The target is a bacterial thiaminase-2/PQQC domain-containing protein.

Target sequence: MKNTSFIDQVDKQIEKNHLLNHFFYQAWNSGALSSETIREYAAQYFQHVSVFPKGYLSAIHSNCDDINTRQILLENLVDEEKGSENHPELWMRFAEGMGNSRNKIKNTDAMNETQDLVDTFKKLSRSEQYHIGLAALYCYESMQPEISETKKEGFRNSMV

Starting nanobody, numbered sequentially along the chain: EVQLVESGGGLVQPGGSLRLSCTTSTSIFIFMNVGWYRQAPGKQRELVASISYDGMTAYADSMKGRFTISRDNARNTVFLEMNNLTTEDTAVYYCNAMLLVRPGRVEAYWGQGTQVTVSS

This is the structural model for those sequences.
């Protein structure tokens, strides 16, 4: 498979996921999401967030034989997993703040869409050619929607 | 820059009360979940209470009935009312704010902490 054809396939899959989340992101961007909806979302999404360092990044790092790329992967893995306040723990605390318990979050069964996401990234991250997993993660991260333009402006102003 | 400034800590006798405040000037305060954590020497930082951007509160079981969290969006301030304090409540108390910046990603901001000492 040519690298260009592979990237097209990854882009099509990411576009499908983006369109499937369309209603959620429009509601979130307009401020219409209730805290109840976000509470349920947080518990589901933890199933993906908790696997990201150990299930995706570590697998790609293990398969990467280019030392320069592997060092970049190591830096990302450290950012995601190091310390008592790693990204899964921060997401867990966010989910608790929305009214979930840690036990509920840990015992939440993944919905089919969540499980499909986790299974797909685990499979791609374990590809013999490490750049397949790397491309999938970076394409997925780059296509994630951001806060609406109104919220982005308030957000930017607060960060200056 | 998100800066959280805690105040209201100090020395209090057992059975006493304190009111902690966490204030910020950021315009994105209204989108943030804010919580109070505490850390006693040699222990892990633990959640005390939290309040979501739309006012939903949660409390650690051991704080139930003694502590009350509230927020004043007009003043960009979150309060923690602490009653019937015991020596076991002695710790540094930290304000934490969390912002959902996109699906699956939160940013966390911490204050510098305020000491609460319960001693006779």

All structures and binding effects here come from prediction, not measurement.

The first step mutates the binder's Phe31 to Asp and Pro103 to Tyr, and the variant's predicted affinity comes out behind that of the starting design, which remains the template. Originally, Phe31 in CDR1 rests on the target's Lys151, and Pro103 in CDR3 on its Tyr25. The variant cannot be placed reliably on the target, so contacts cannot tell us which mutation is responsible.

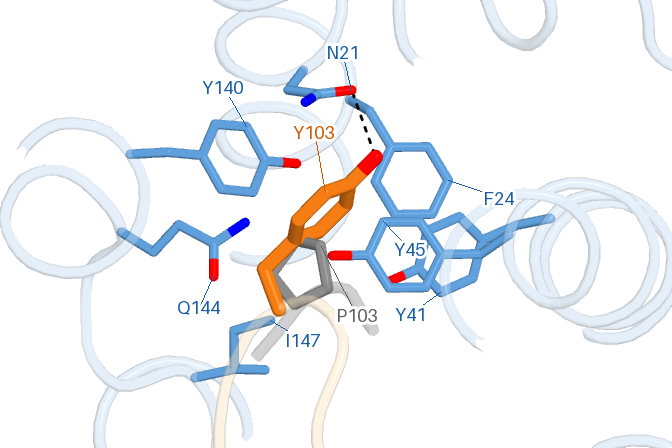
Pro103 to Tyr near the target's Phe24, Tyr41 and Tyr45, with the old side chain gray, the new one orange and target residues blue. Only one of the repeated predictions is pictured each time, with dashes for its possible hydrogen bonds; the text goes by what most predictions agree on, which may be fewer bonds.

Next is Leu100 to Lys in CDR3, and the predicted advantage goes to the template by a wide margin. The leucine sits against the target's Trp28, Trp91 and Phe94, whereas the lysine variant has no dependable pose. Burying a charge among these aromatic rings is probably too costly.

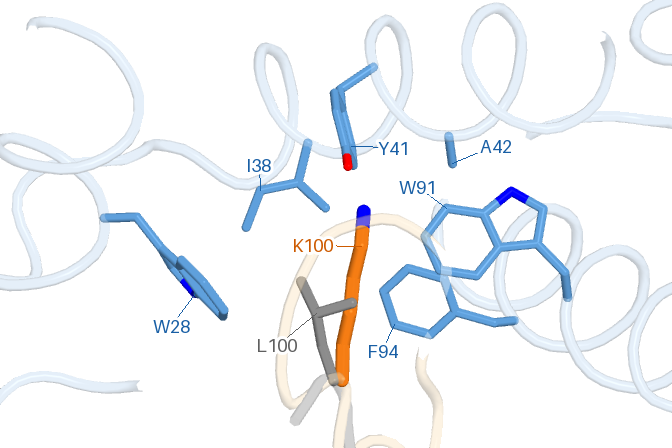
Leu100 to Lys, laid onto the earlier design's pose, with the target's Trp28, Trp91 and Phe94.

After Gly104 to Asn, also in CDR3, predicted binding is better than the template's. Glycine offers only a backbone hydrogen bond to the target's Tyr41. Asparagine lies against the target's Tyr45 and Gln144 and hydrogen bonds to Glu141. The binder's Pro103 now bonds to Tyr41 through its backbone and meets Phe24, although Arg105 and Val106 lose some packing. A small polar side chain seems to fill space that glycine leaves unused. This variant becomes the template.

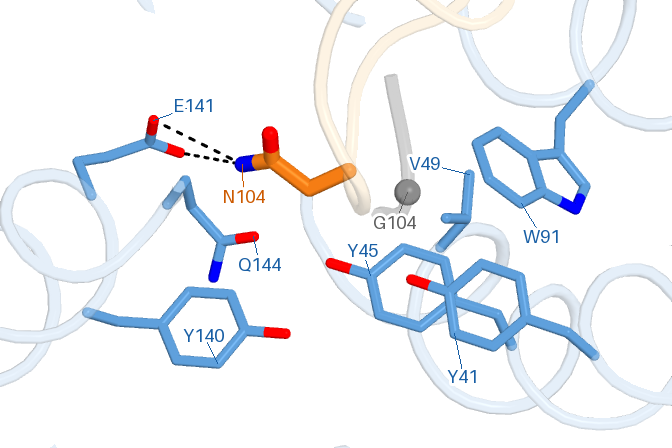
Gly104 to Asn with the target's Tyr41, Tyr45, Glu141 and Gln144.

Computationally, the binder carrying Pro103 to Leu and Asn104 to Ser binds comparably to the template, which stays in place. Leucine keeps the backbone bond to the target's Tyr41 and the contact with Phe24, but trades Tyr25, Trp28 and Pro145 for packing on Asn21 and Tyr41. Serine stays against Tyr45 and hydrogen bonds to Gln144 instead of Glu141. A hydrophobic residue followed by a small polar one appears workable in either form.

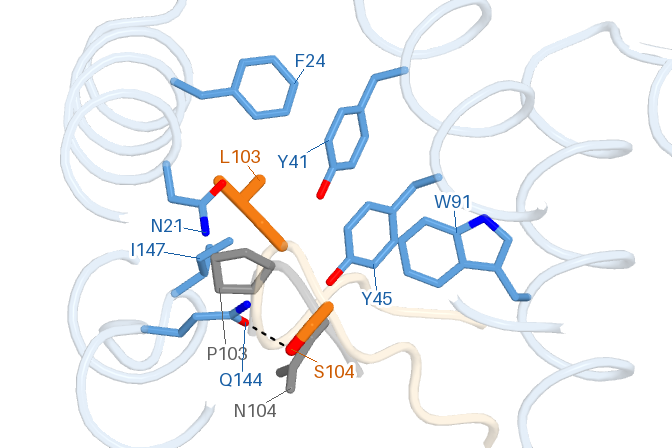
Pro103 to Leu and Asn104 to Ser with the target's Asn21, Phe24, Tyr41, Tyr45 and Gln144.

Moving to CDR2, Tyr53 to Phe with Ala58 to Asn comes out ahead in predicted affinity. Without its hydroxyl, residue 53 gives up a hydrogen bond to the backbone of the target's Ser35, but it keeps Ile38 and adds the target's Met98 and Phe155. Asn58 only brushes the target's Glu96 and Gly97. A better seat for the ring on a nonpolar patch is the likely explanation, though neither mutation is tested alone. Both go into the template.

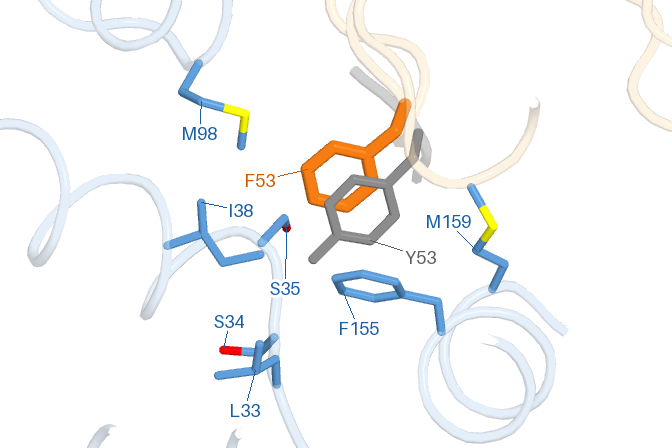
Tyr53 to Phe with the target's Ser35, Ile38, Met98 and Phe155.

With Met98 to Ile and Arg105 to Gly in CDR3, the template has the predicted advantage. Isoleucine still meets the target's Arg93 and Phe94 but misses Leu90, which methionine reaches. Glycine forfeits the arginine's salt bridge to the target's Glu80 and most of its contact with His87. The binder's Phe31 and Phe53 also lose packing, so the cost could have several sources.

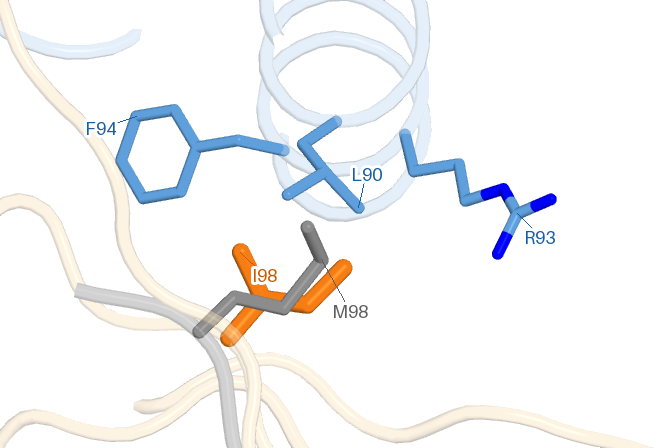
The binder's Met98 to Ile with the target's Leu90, Arg93 and Phe94.

Binding after Ser27 to Arg in CDR1 and Val106 to Ala in CDR3 is predicted to be worse than the template's. Serine hydrogen bonds to the target's Lys152, while arginine merely grazes Glu149. Alanine retains the target's Leu90 and Trp91 but lacks valine's contact with Phe94 and its backbone bond to His87. An underfilled hydrophobic site, the lost serine bond, or both could be responsible.

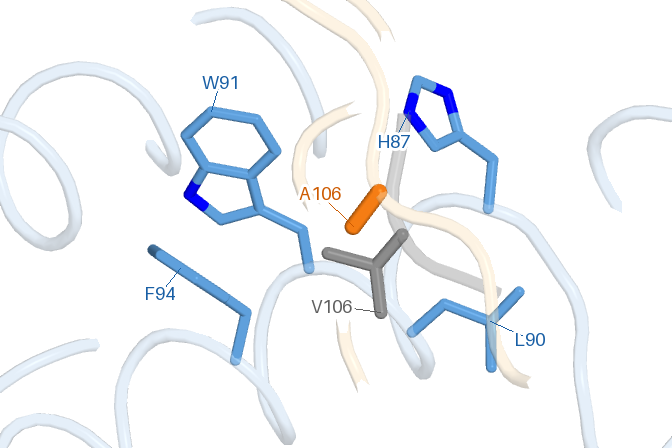
Val106 to Ala with the target's His87, Leu90, Trp91 and Phe94.

The binder carrying Pro103 to Asn and Arg105 to Gln is computed to bind much less favorably than the template. Asparagine holds on to the target's Tyr41 but lets go of Phe24, Tyr25, Trp28 and Pro145. Neutral glutamine cannot form the Glu80 salt bridge and also leaves His87. CDR1 loses its packing on the target's Lys151 and Lys152 too. The loop plausibly suffers from shedding nonpolar contact and a charge pair together.

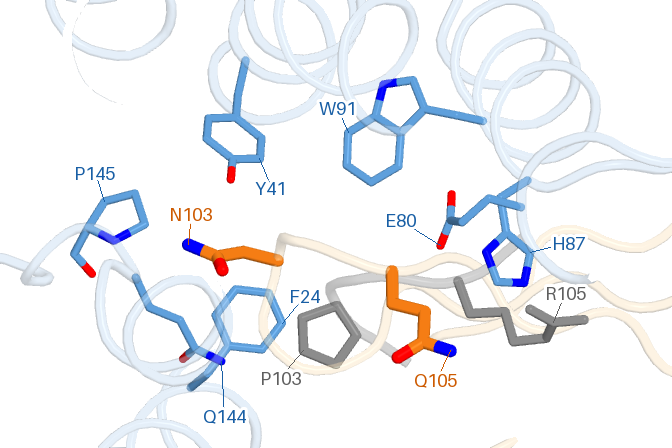
Pro103 to Asn and Arg105 to Gln with the target's Phe24, Tyr41, Glu80 and His87.

The following step combines Phe53 to Tyr, Leu100 to Tyr and Arg102 to Lys, and its predicted affinity falls far behind the template's. Tyr53 bonds to the backbone of the target's Leu33 in place of packing on Ile38, Met98 and Phe155. Tyr100 keeps the leucine's aromatic partners and adds the target's Ile38 and Tyr41, while Lys102 preserves the Glu141 salt bridge. The lost packing at 53 is the most visible suspect, but a bulkier residue at 100 may also strain the fit. Touching more residues does not guarantee a gain.

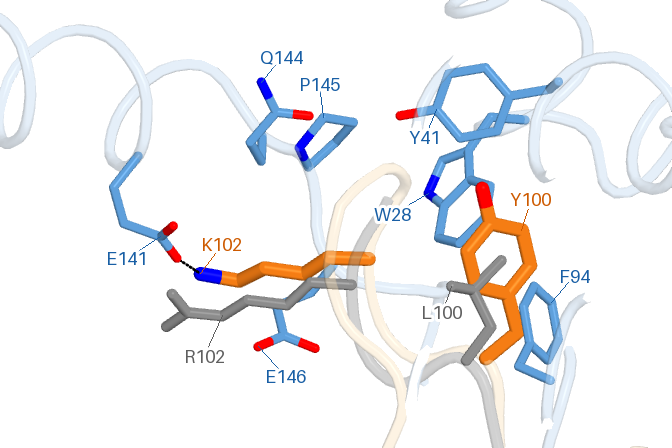
Leu100 to Tyr and Arg102 to Lys with the target's Trp28, Tyr41, Phe94, Glu141 and Glu146.

For Ile30 to Arg in CDR1 plus Met98 to Arg in CDR3, the prediction strongly favors the template. Ile30 has only a glancing contact with the target's Met159, while the binder's Met98 lies on Leu90, Arg93 and Phe94. No trustworthy pose emerges for the variant. Placing a positive charge beside Arg93 on an otherwise greasy patch could be the trouble, but that is an inference from the template alone.

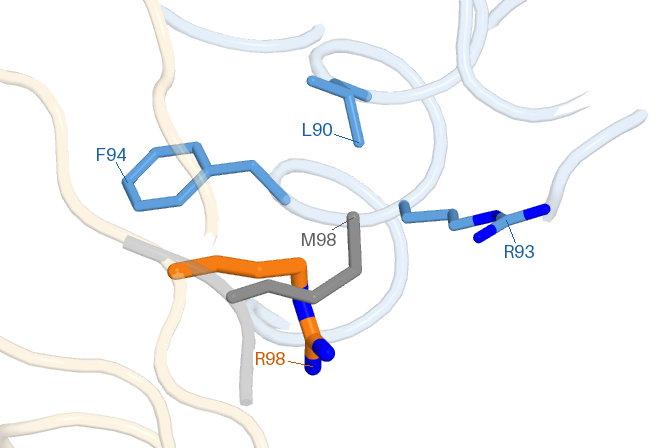
The binder's Met98 to Arg with the target's Leu90, Arg93 and Phe94.

After Asn33 to Val in CDR1, together with Val101 to Leu and Pro103 to Gly in CDR3, predicted binding is far worse than the template's. Val33 firms up light contacts with the target's Phe94 and Gly97, but Leu101 has no stable partner. Gly103 loses both the proline's aromatic neighbors and its backbone bond to Tyr41. The binder shifts, and CDR1 comes off the target's Lys151 and Lys152. Swapping a rigid, well-packed proline for flexible glycine may unsettle the loop.

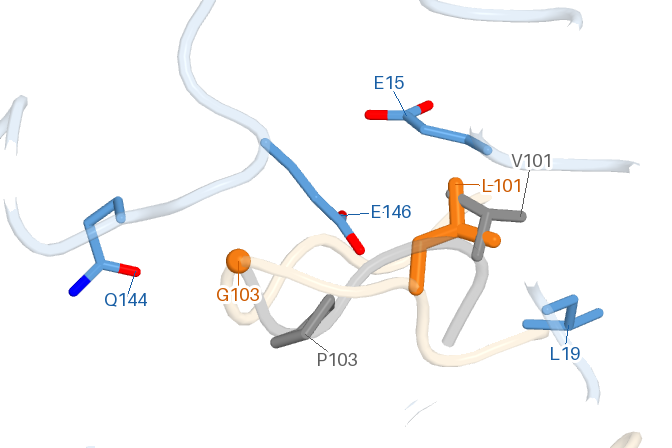
Pro103 to Gly and Val101 to Leu, with the old binder laid onto the new pose, near the target's Leu19, Gln144 and Glu146.

Computationally, Arg102 to Pro on its own binds unfavorably compared with the template. The arginine forms a salt bridge with the target's Glu141 and lies along Glu146, whereas proline meets Phe24 instead. The pose changes, taking the binder's Phe31 from the target's Lys151 and Lys152 over to Tyr25 and Trp28. The charge probably helps locate the loop, although proline's backbone constraint may also matter.

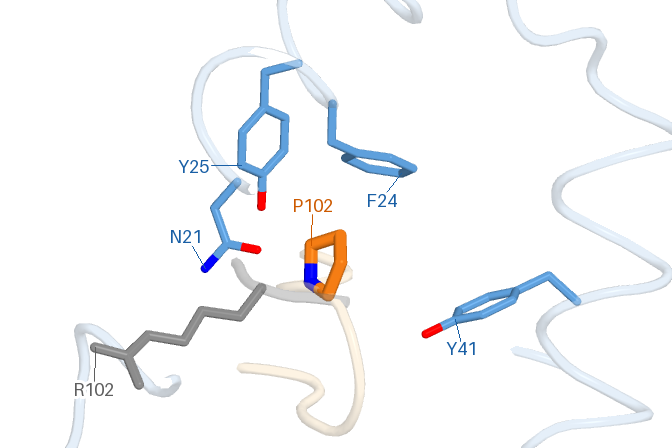
Arg102 to Pro, with the old binder laid onto the new pose, near the target's Asn21, Phe24, Tyr25 and Tyr41.

The predicted affinity of the variant with Leu100 to Gln and Ala108 to Pro, both in CDR3, comes out behind the template's. Glutamine keeps the target's Trp28 and Phe94 but loses Trp91. Proline sits more firmly on the target's Leu90 than alanine does, while CDR1 loses contact with Lys152. As with lysine, a polar group at 100 looks poorly suited to the aromatic cluster.

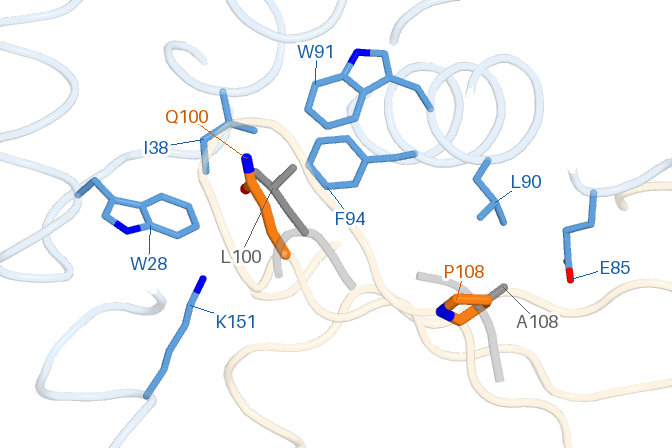
Leu100 to Gln and Ala108 to Pro with the target's Trp28, Leu90, Trp91 and Phe94.

Ser52 to Asp and Asn58 to Thr in CDR2 give a predicted tie, and the template is kept. Residue 52 exchanges packing on the target's Met98 for a hydrogen bond to Ser35, and Thr58 remains at the fringe. The binder's Tyr37 and Leu47 gain contacts with the target's Arg93 and Glu96, while Arg105 loses its Glu80 salt bridge. The gains and losses seem to cancel.

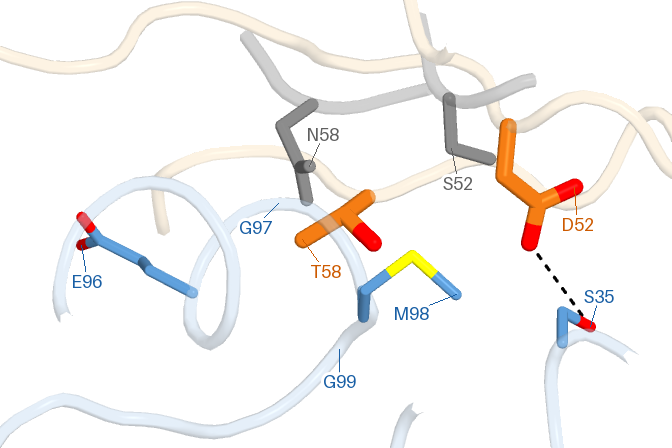
Ser52 to Asp and Asn58 to Thr with the target's Ser35, Glu96, Gly97 and Met98.

With Asn33 to Val and Val34 to Leu in CDR1, plus Ser50 to Tyr in CDR2, predicted binding is better than the template's. Val33 settles onto the target's Phe94, Gly97 and Met98, which asparagine only skims. Tyr50 reaches the target's Glu96 and Gly97, where serine has no lasting contact, and residue 34 has no steady partner either way. Salt bridges also appear from the binder's Arg45 to Glu85 and from its Asp54 to Arg39.

Fuller coverage of this target helix plausibly helps, since glycine leaves room for a close approach. Still, Val33 also appears in an earlier, much poorer variant, and no single mutation can take the credit. All three carry forward.

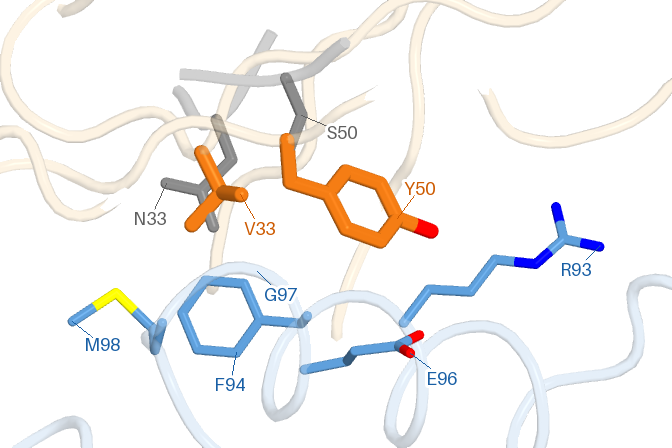
Asn33 to Val and Ser50 to Tyr with the target's Phe94, Glu96, Gly97 and Met98.

The binder carrying Ser52 to Leu and Asn58 to Ile is computed to bind far less favorably than the template. Leucine keeps the target's Met98 and adds Gly97, which isoleucine also contacts. Meanwhile the binder's Ile28 and Phe31 leave the target's Lys152, and Ile30 leaves Arg156. The local contacts do not explain so large a drop, though added bulk might be displacing CDR1.

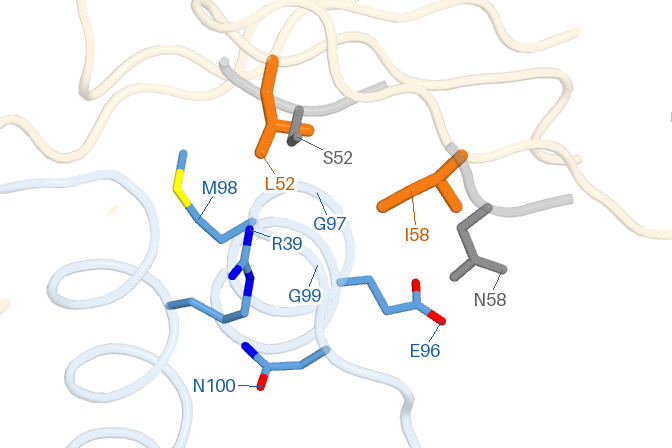
Ser52 to Leu and Asn58 to Ile with the target's Glu96, Gly97, Met98 and Asn100.

The best design overall carries Asn33 to Val, Val34 to Leu, Ser50 to Tyr, Tyr53 to Phe, Ala58 to Asn and Gly104 to Asn. It is predicted to bind far better than the starting nanobody, with a confidently modelled interface.

Final sequence: EVQLVESGGGLVQPGGSLRLSCTTSTSIFIFMVLGWYRQAPGKQRELVAYISFDGMTNYADSMKGRFTISRDNARNTVFLEMNNLTTEDTAVYYCNAMLLVRPNRVEAYWGQGTQVTVSS

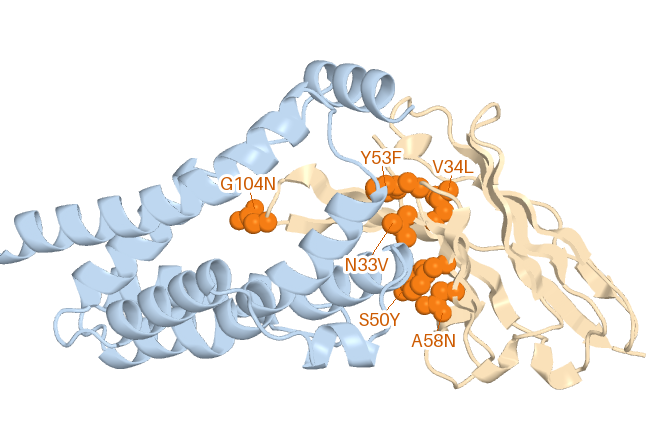
The final complex, with the target pale blue, the binder pale orange and side chains that differ from the start shown as orange spheres.

The predictions favor a hydrophobic CDR3 core against the target's Trp28, Leu90, Trp91 and Phe94, supplied by the binder's Met98, Leu100 and Val106. At the loop tip they favor proline, or possibly leucine, at 103 against the target's Phe24, followed by a small polar residue at 104 near Tyr45 and Gln144. Positive side chains suit the flanks, with Arg102 facing the target's Glu141 and Glu146, and Arg105 facing Glu80.

Outside CDR3, the favored combination puts the binder's Phe53 on the nonpolar patch at the target's Ile38 and Met98, and its Val33 and Tyr50 around Gly97. CDR1 residues Ile28, Ile30 and Phe31 lie along the target's stretch from Lys152 to Met159, where many weaker variants lose contact.

The clearest things the predictions advise against are lysine at binder position 100 and proline at 102. On the less direct evidence of combined mutations, they also disfavor glutamine or tyrosine at 100, arginine at 98, glycine or asparagine at 103, trimming 105 or 106, and bulky hydrophobic residues at 52 and 58 together.